Reading substitutions in a minibinder against a Mycobacterium tuberculosis CoA transferase

The target is the probable succinyl-CoA:3-ketoacid coenzyme A transferase subunit A from Mycobacterium tuberculosis.

Target sequence: MDKVVATAAEAVADIANGSSLAVGGFGLCGIPEALIAALVDSGVTDLETVSNNCGIDGVGLGLLLQHKRIRRTVSSYVGENKEFARQFLAGELEVELTPQGTLAERLRAGGMGIPAFYTPAGVGTQVADGGLPWRYDASGGVAVVSPAKETREFDGVTYVLERGIRTDFALVHAWQGDRHGNLMYRHAAANFNPECASAGRITIAEVEHLVEPGEIDPATVHTPGVFVHRVVHVPNPAKKIERETVRQ

Starting minibinder, the first working design: GKEETIEWIMDQFKQFMLEHKDEFLDFGLSPKEFDKFLRWLLLNFRLSLLNKSDEQLQEYVEAFKRR

Every structure and change in binding described here is a computed prediction, not a measurement.

Trial 1. Is changing the binder's methionine 17 to asparagine, leucine 29 to glutamate, phenylalanine 37 to valine and asparagine 44 to methionine deleterious to predicted binding?

Result: Yes, severely, and the binder has no reliable placement. In the working design, its Phe37 rests on target Phe84, Ala85 and Leu89, and its Leu29 also meets target Leu89. A smaller side chain and a charge may suit this greasy patch poorly, though no single substitution can be blamed.

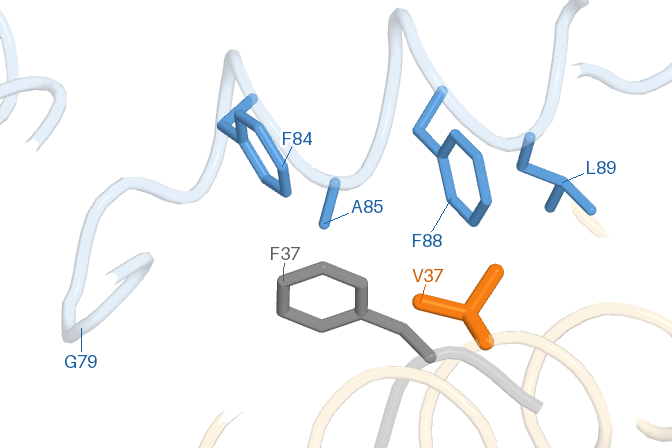
Phenylalanine 37 to valine, with the old side chain gray, the new one orange, and target residues including Phe84 and Leu89 blue. Throughout, dashed lines are the polar contacts of just the one model drawn; the text follows the consensus of the predictions, so the two can differ.

Trial 2. Before phenylalanine 24 to tryptophan, phenylalanine 37 to tryptophan and tryptophan 40 to isoleucine go on the order sheet, are they expected to hurt binding?

Result: Yes, predicted binding suffers badly. Binder Trp40 lies against target Val78, Phe84, Phe88, Val95, Leu97 and Pro133, and hydrogen-bonds to that proline's backbone. Isoleucine reaches only Phe88, position 24 keeps only target Lys82, and the binder shifts. Underfilling the hydrophobic pocket is a likely contributor.

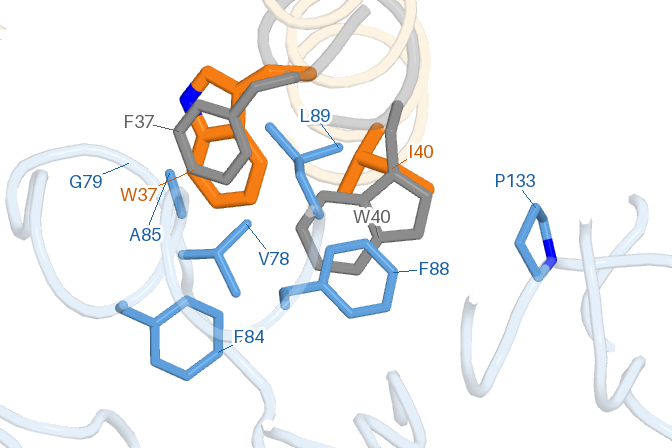
Phenylalanine 37 to tryptophan and tryptophan 40 to isoleucine, with target Phe84, Phe88 and Pro133.

Trial 3. Up, down or flat: where does predicted binding go with phenylalanine 13 to tyrosine, phenylalanine 37 to alanine, tryptophan 40 to tyrosine and leucine 43 to phenylalanine?

Result: Far down. No dependable complex emerges, so the new contacts are unknown. Shrinking binder positions 37 and 40 together probably uncovers much of the surface around target Phe84.

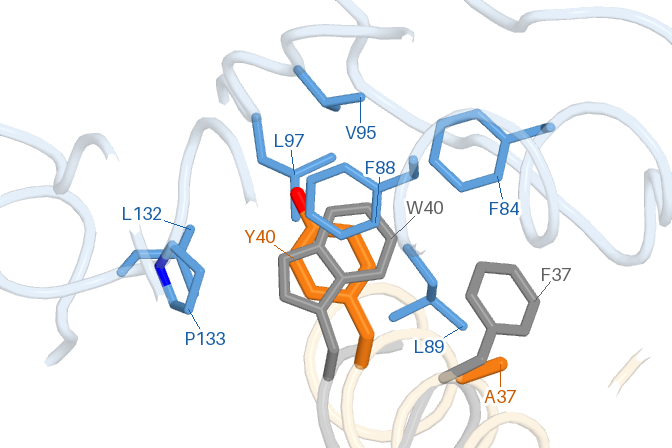
Tryptophan 40 to tyrosine and phenylalanine 37 to alanine, with target Phe84, Phe88 and Leu97.

Trial 4. Do phenylalanine 16 to glutamine, tryptophan 40 to tyrosine and asparagine 44 to isoleucine leave the target bound more firmly?

Result: No, less firmly, by prediction. Binder Tyr40 hydrogen-bonds to the backbone of target Leu97 but misses Val78, Phe84 and Val95, suggesting that one ring cannot span the pocket. New contacts from binder Ile44 to target Thr98 and Pro99 do not rescue the set.

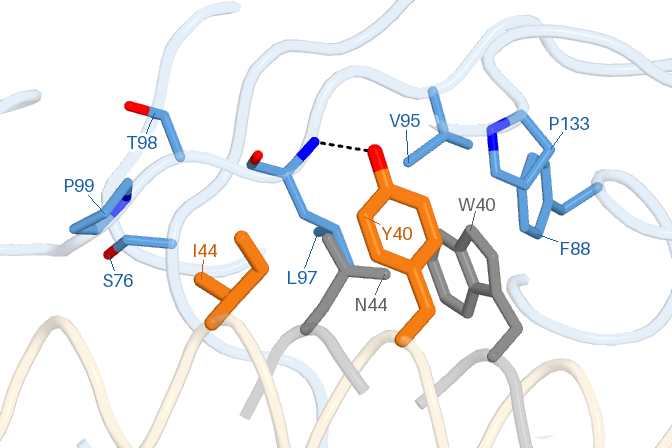
Tryptophan 40 to tyrosine and asparagine 44 to isoleucine, with target Phe88, Leu97 and Pro99.

Trial 5. Is affinity gained or lost with leucine 29 to lysine, phenylalanine 37 to tryptophan, leucine 47 to phenylalanine and asparagine 51 to tyrosine?

Result: Much predicted affinity is lost, and the binder's position becomes uncertain. Lysine may be repelled by target Arg86, while three larger rings may crowd the face of the binder's second helix.

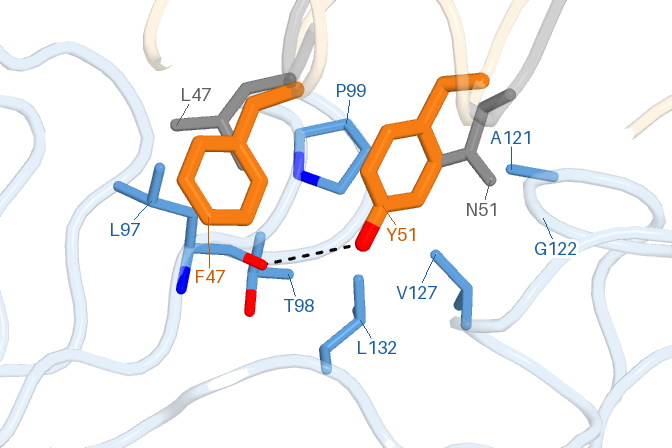
Asparagine 51 to tyrosine and leucine 47 to phenylalanine, with target Ala121, Val127 and Leu132 and the old binder laid onto the new pose.

Trial 6. Should we expect phenylalanine 13 to aspartate, glutamate 23 to aspartate and asparagine 44 to tryptophan to boost binding?

Result: Yes, a slight boost is predicted, and this becomes the working design. Where binder Asn44 met only target Leu97, tryptophan adds Thr98, Pro99, Val127, Leu132 and a hydrogen bond to the Ser76 backbone. Binder Asp13 forms a salt bridge with target Arg247, while the shortened acid at 23 loses its bridge to target Lys82. Gains and losses may nearly cancel.

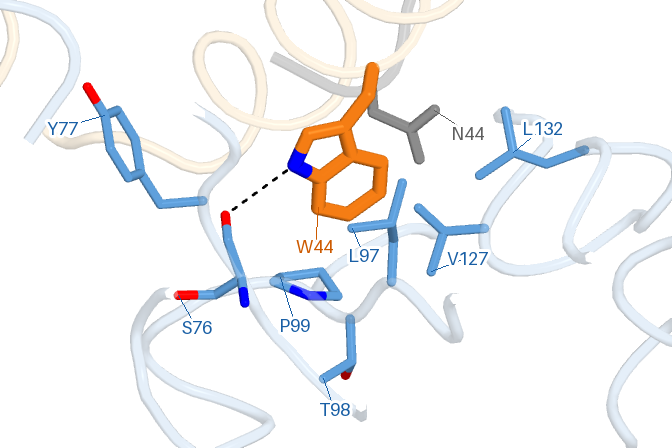
Asparagine 44 to tryptophan, with target Ser76, Leu97 and Pro99.

Trial 7. Are phenylalanine 24 to lysine, tryptophan 40 to phenylalanine and leucine 41 to glutamate deleterious?

Result: Yes, predicted binding falls steeply, leaving no trustworthy arrangement. The substitutions would put a positive charge by target Lys82 and an acid by nonpolar Val78, and remove the hydrogen-bond donor at binder position 40. Any of these could contribute.

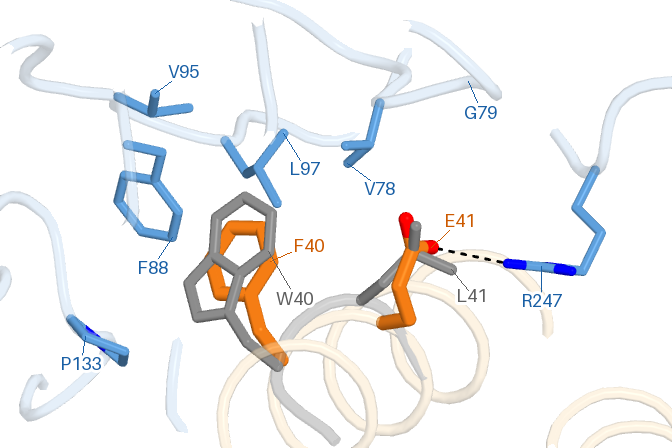
Tryptophan 40 to phenylalanine and leucine 41 to glutamate, with target Val78, Phe88 and Pro133.

Trial 8. Before we order phenylalanine 27 to tyrosine, leucine 41 to valine and tryptophan 44 to histidine, do they hurt predicted binding?

Result: No, they are essentially neutral, and the working design stays. Binder Tyr27 keeps the old ring's contacts and adds a hydrogen bond to target Glu83. That may offset the retreat at position 44, where histidine touches only target Leu97.

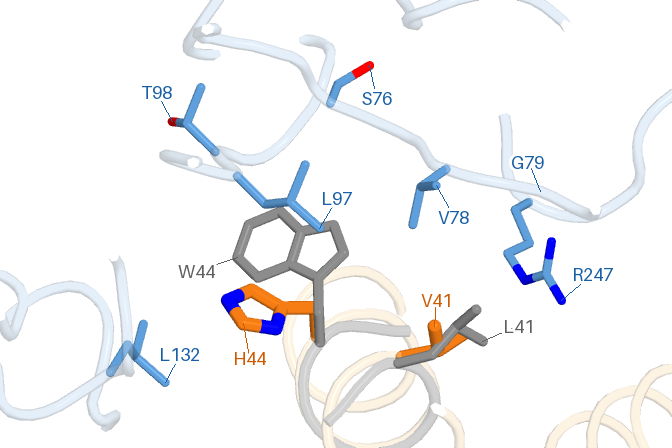
Tryptophan 44 to histidine and leucine 41 to valine, with target Val78 and Leu97.

Trial 9. Up, down or flat: how does computed binding respond to phenylalanine 27 to aspartate, leucine 41 to tyrosine and lysine 52 to valine?

Result: Down. Binder Asp27 gives up the ring's contacts with target Glu83 and Arg86 and sits near target Asp57, where like charges probably repel. Position 52 loses its hydrogen bond to target Gln100, although binder Tyr41 gains one to the backbone of target Val78.

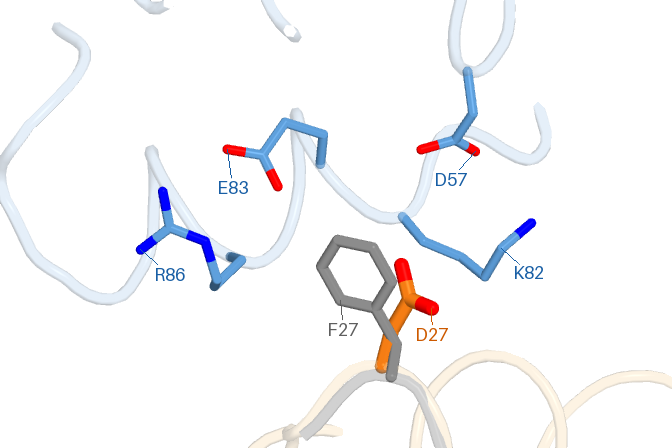
Phenylalanine 27 to aspartate, with target Asp57, Lys82, Glu83 and Arg86.

Trial 10. Is the target held more firmly after lysine 36 to phenylalanine, asparagine 51 to serine, alanine 63 to tryptophan and phenylalanine 64 to tryptophan?

Result: No, the modelled hold is weaker. Binder positions 36 and 51 lose hydrogen bonds to the backbones of target Gly140 and Gly122, respectively. Binder Trp63 gains contacts along target Glu244 to Val246, so added contact does not guarantee a better design.

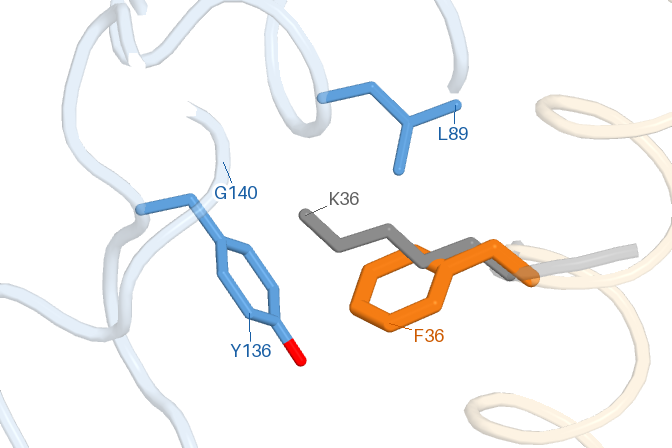
Lysine 36 to phenylalanine, with target Leu89, Tyr136 and Gly140.

Trial 11. Does the binder gain or lose affinity with phenylalanine 24 to aspartate, leucine 41 to tryptophan and tryptophan 44 to isoleucine?

Result: It is predicted to lose a great deal, and no convincing fit is found. An acid replacing the ring beside target Glu80 is one plausible cause, and excess bulk at binder position 41 is another.

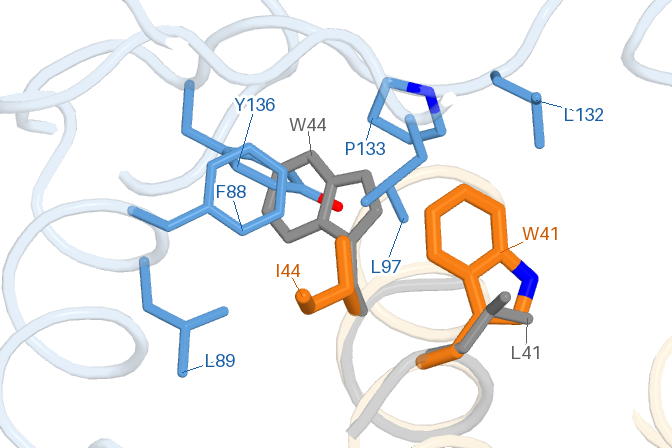
Tryptophan 44 to isoleucine and leucine 41 to tryptophan, with target Phe88, Leu97 and Leu132 and the old binder overlaid on the new pose.

Trial 12. Should we expect a boost from aspartate 13 to tyrosine, phenylalanine 37 to tyrosine and serine 48 to aspartate?

Result: Yes, a small one is predicted, and all three enter the working design. Binder Tyr37 still covers target Phe84, Ala85 and Leu89, and adds a hydrogen bond to the Gly79 backbone. Binder Tyr13 trades the salt bridge for hydrogen bonds to target Tyr77 and the Val78 backbone, while binder Asp48 bonds to the backbone of target Gln100. These loops appear to offer useful polar partners.

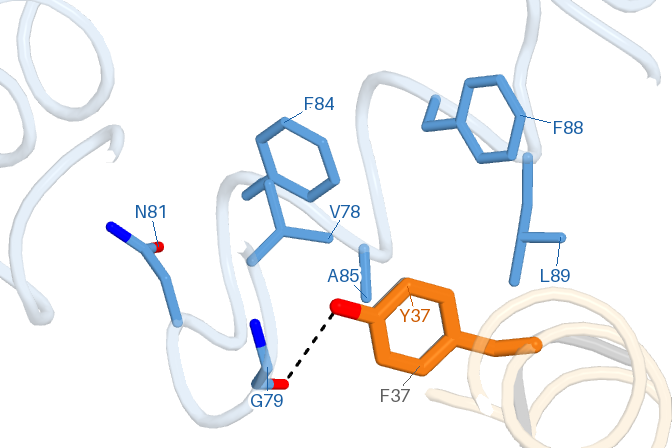
Phenylalanine 37 to tyrosine, with target Gly79, Phe84, Ala85 and Leu89.

Trial 13. Is it deleterious to change phenylalanine 16 to tyrosine, aspartate 23 to glutamate, phenylalanine 27 to tyrosine and asparagine 51 to glutamate?

Result: No, it is slightly advantageous for predicted binding, and the set is kept. The tyrosines at 16 and 27 hydrogen-bond to target Glu80 and Glu83, respectively, and the longer acid at 23 restores the salt bridge to target Lys82. Position 51 moves its hydrogen bond from target Gly122 to Thr102. The credit cannot be divided among them.

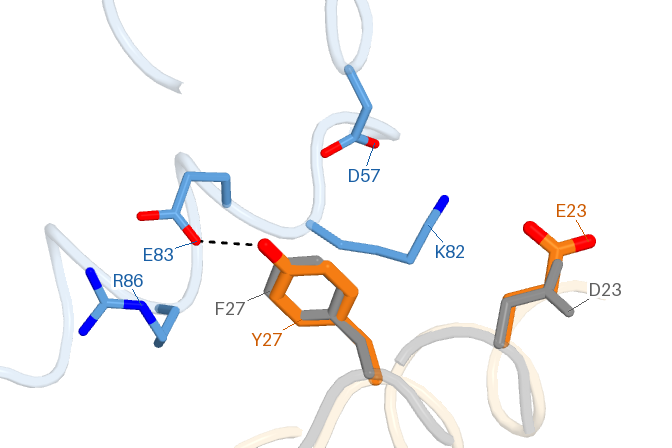
Phenylalanine 27 to tyrosine and aspartate 23 to glutamate, with target Lys82, Glu83 and Arg86.

Trial 14. Before ordering methionine 17 to glutamine, leucine 29 to phenylalanine and tryptophan 44 to histidine, should we expect binding to suffer?

Result: No, the prediction is essentially unchanged, and they are not kept. Binder Phe29 adds contact with target Ala85, while histidine at 44 lets go of target Ser76, Thr98 and Pro99. As in trial 8, this suggests that the large ring at 44 is dispensable.

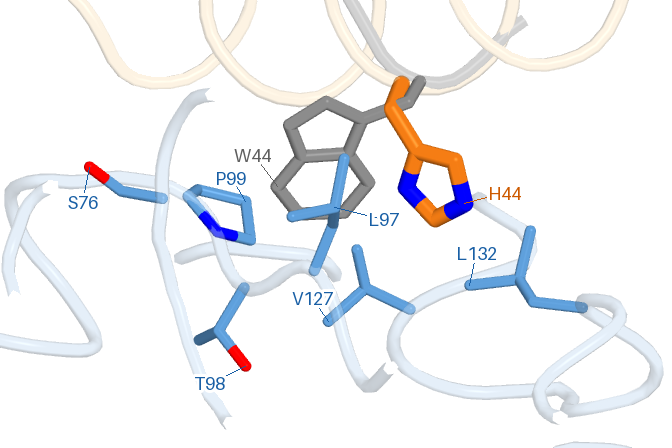
Tryptophan 44 to histidine, with target Ser76, Leu97 and Leu132.

Trial 15. Up, down or flat: what do leucine 43 to valine, tryptophan 44 to asparagine and phenylalanine 45 to tyrosine do to predicted binding?

Result: Up, and this becomes the working design. Binder Tyr45 settles against target Tyr77, where phenylalanine had no lasting contact, and binder Asp48 now meets target Pro99. Yet position 43 only grazes the target and position 44 keeps just target Leu97, so the contacts explain the gain only in part.

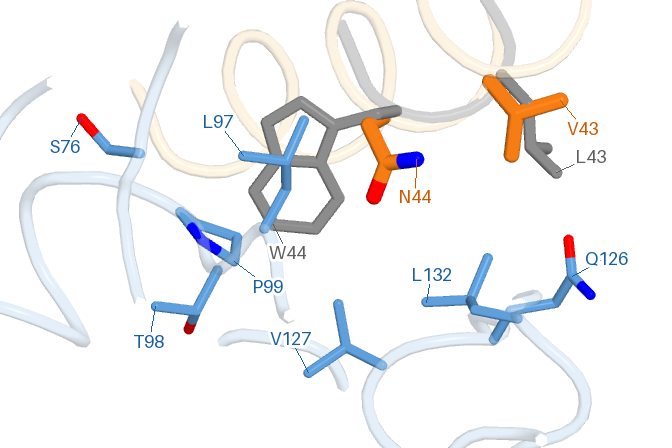
Tryptophan 44 to asparagine and leucine 43 to valine, with target Leu97, Gln126 and Leu132.

Trial 16. Do phenylalanine 24 to tryptophan, arginine 66 to tryptophan and arginine 67 to tyrosine leave the target more firmly bound?

Result: No, less firmly in the model. Binder Trp24 adds contact with target Asn81, but binder Tyr13 parts from target Tyr77, perhaps because the larger ring nudges the first helix. The arginines had brushed target Glu244, and their replacements find no stable partner.

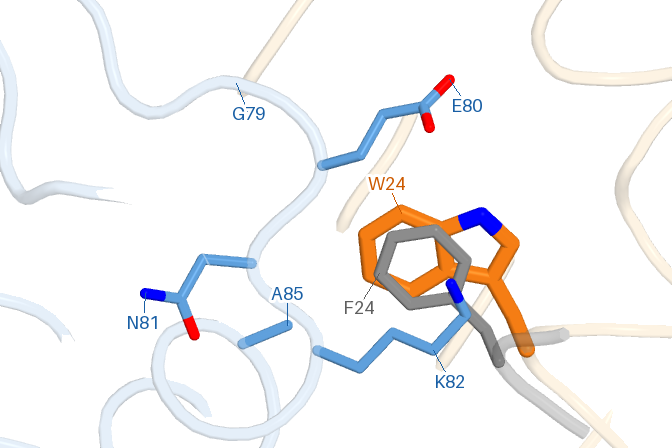
Phenylalanine 24 to tryptophan, with target Glu80, Asn81, Lys82 and Ala85.

Trial 17. Is affinity gained or lost with tyrosine 27 to glutamate, glutamate 33 to tryptophan, lysine 36 to leucine and tyrosine 37 to leucine?

Result: Predicted affinity drops sharply, and the binder cannot be placed with confidence. The set removes two interface rings and the groups that hydrogen-bond to target Glu83, Gly140 and Gly79, which plausibly accounts for the loss.

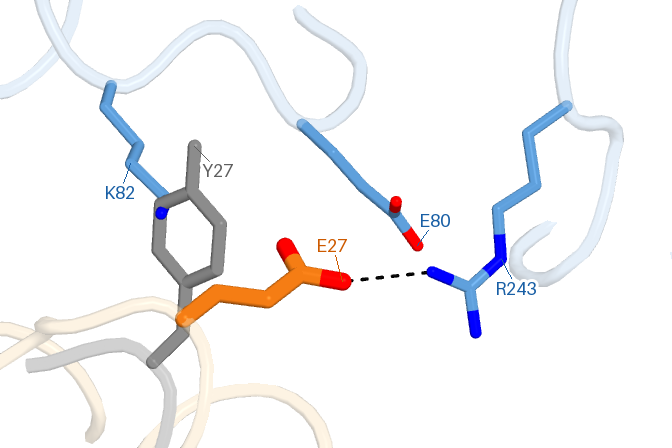
Tyrosine 27 to glutamate, with target Glu80, Lys82 and Arg243 and the old binder laid onto the new pose.

The best design overall comes from trial 15, building on trials 6, 12 and 13. Its interface is modelled with confidence, and it is predicted to bind far better than the start.

Final sequence: GKEETIEWIMDQYKQYMLEHKDEFLDYGLSPKEFDKYLRWLLVNYRLDLLEKSDEQLQEYVEAFKRR

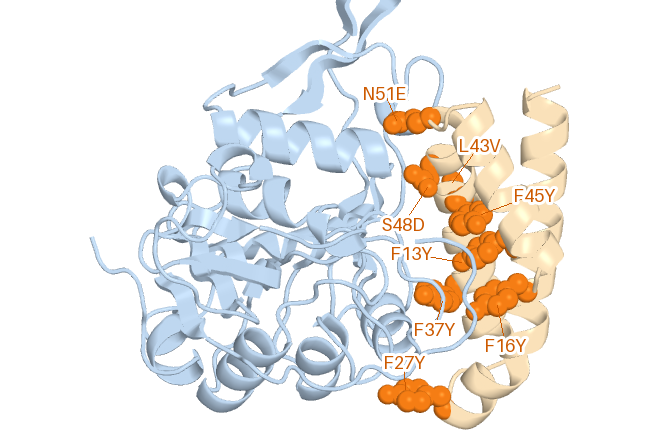
The final complex, with the target pale blue, the binder pale orange and side chains that differ from the start as orange spheres.

The predictions favor an aromatic core on the binder's second helix: tryptophan at 40 in the pocket around target Phe88 and Leu97, and tyrosine or phenylalanine at 37 over target Phe84 and Leu89. Every set with another residue at either position fares worse, as does every set replacing binder Phe24 or Lys36, although no substitution is tested alone.

Around that core, they favor side chains that combine packing with polar groups: tyrosines at 13 and 45 by target Tyr77, and at 16 and 27 by target Glu80 and Glu83. Glutamate at 23 reaches target Lys82, and acids at 48 and 51 hydrogen-bond to target Gln100 and Thr102. Leucine at 47 covers target Val127 and Leu132, and asparagine suffices at 44. The predictions argue against charges at binder positions 24, 27, 29 and 41, against shrinking 37 or 40, and against adding bulk merely to make more contacts.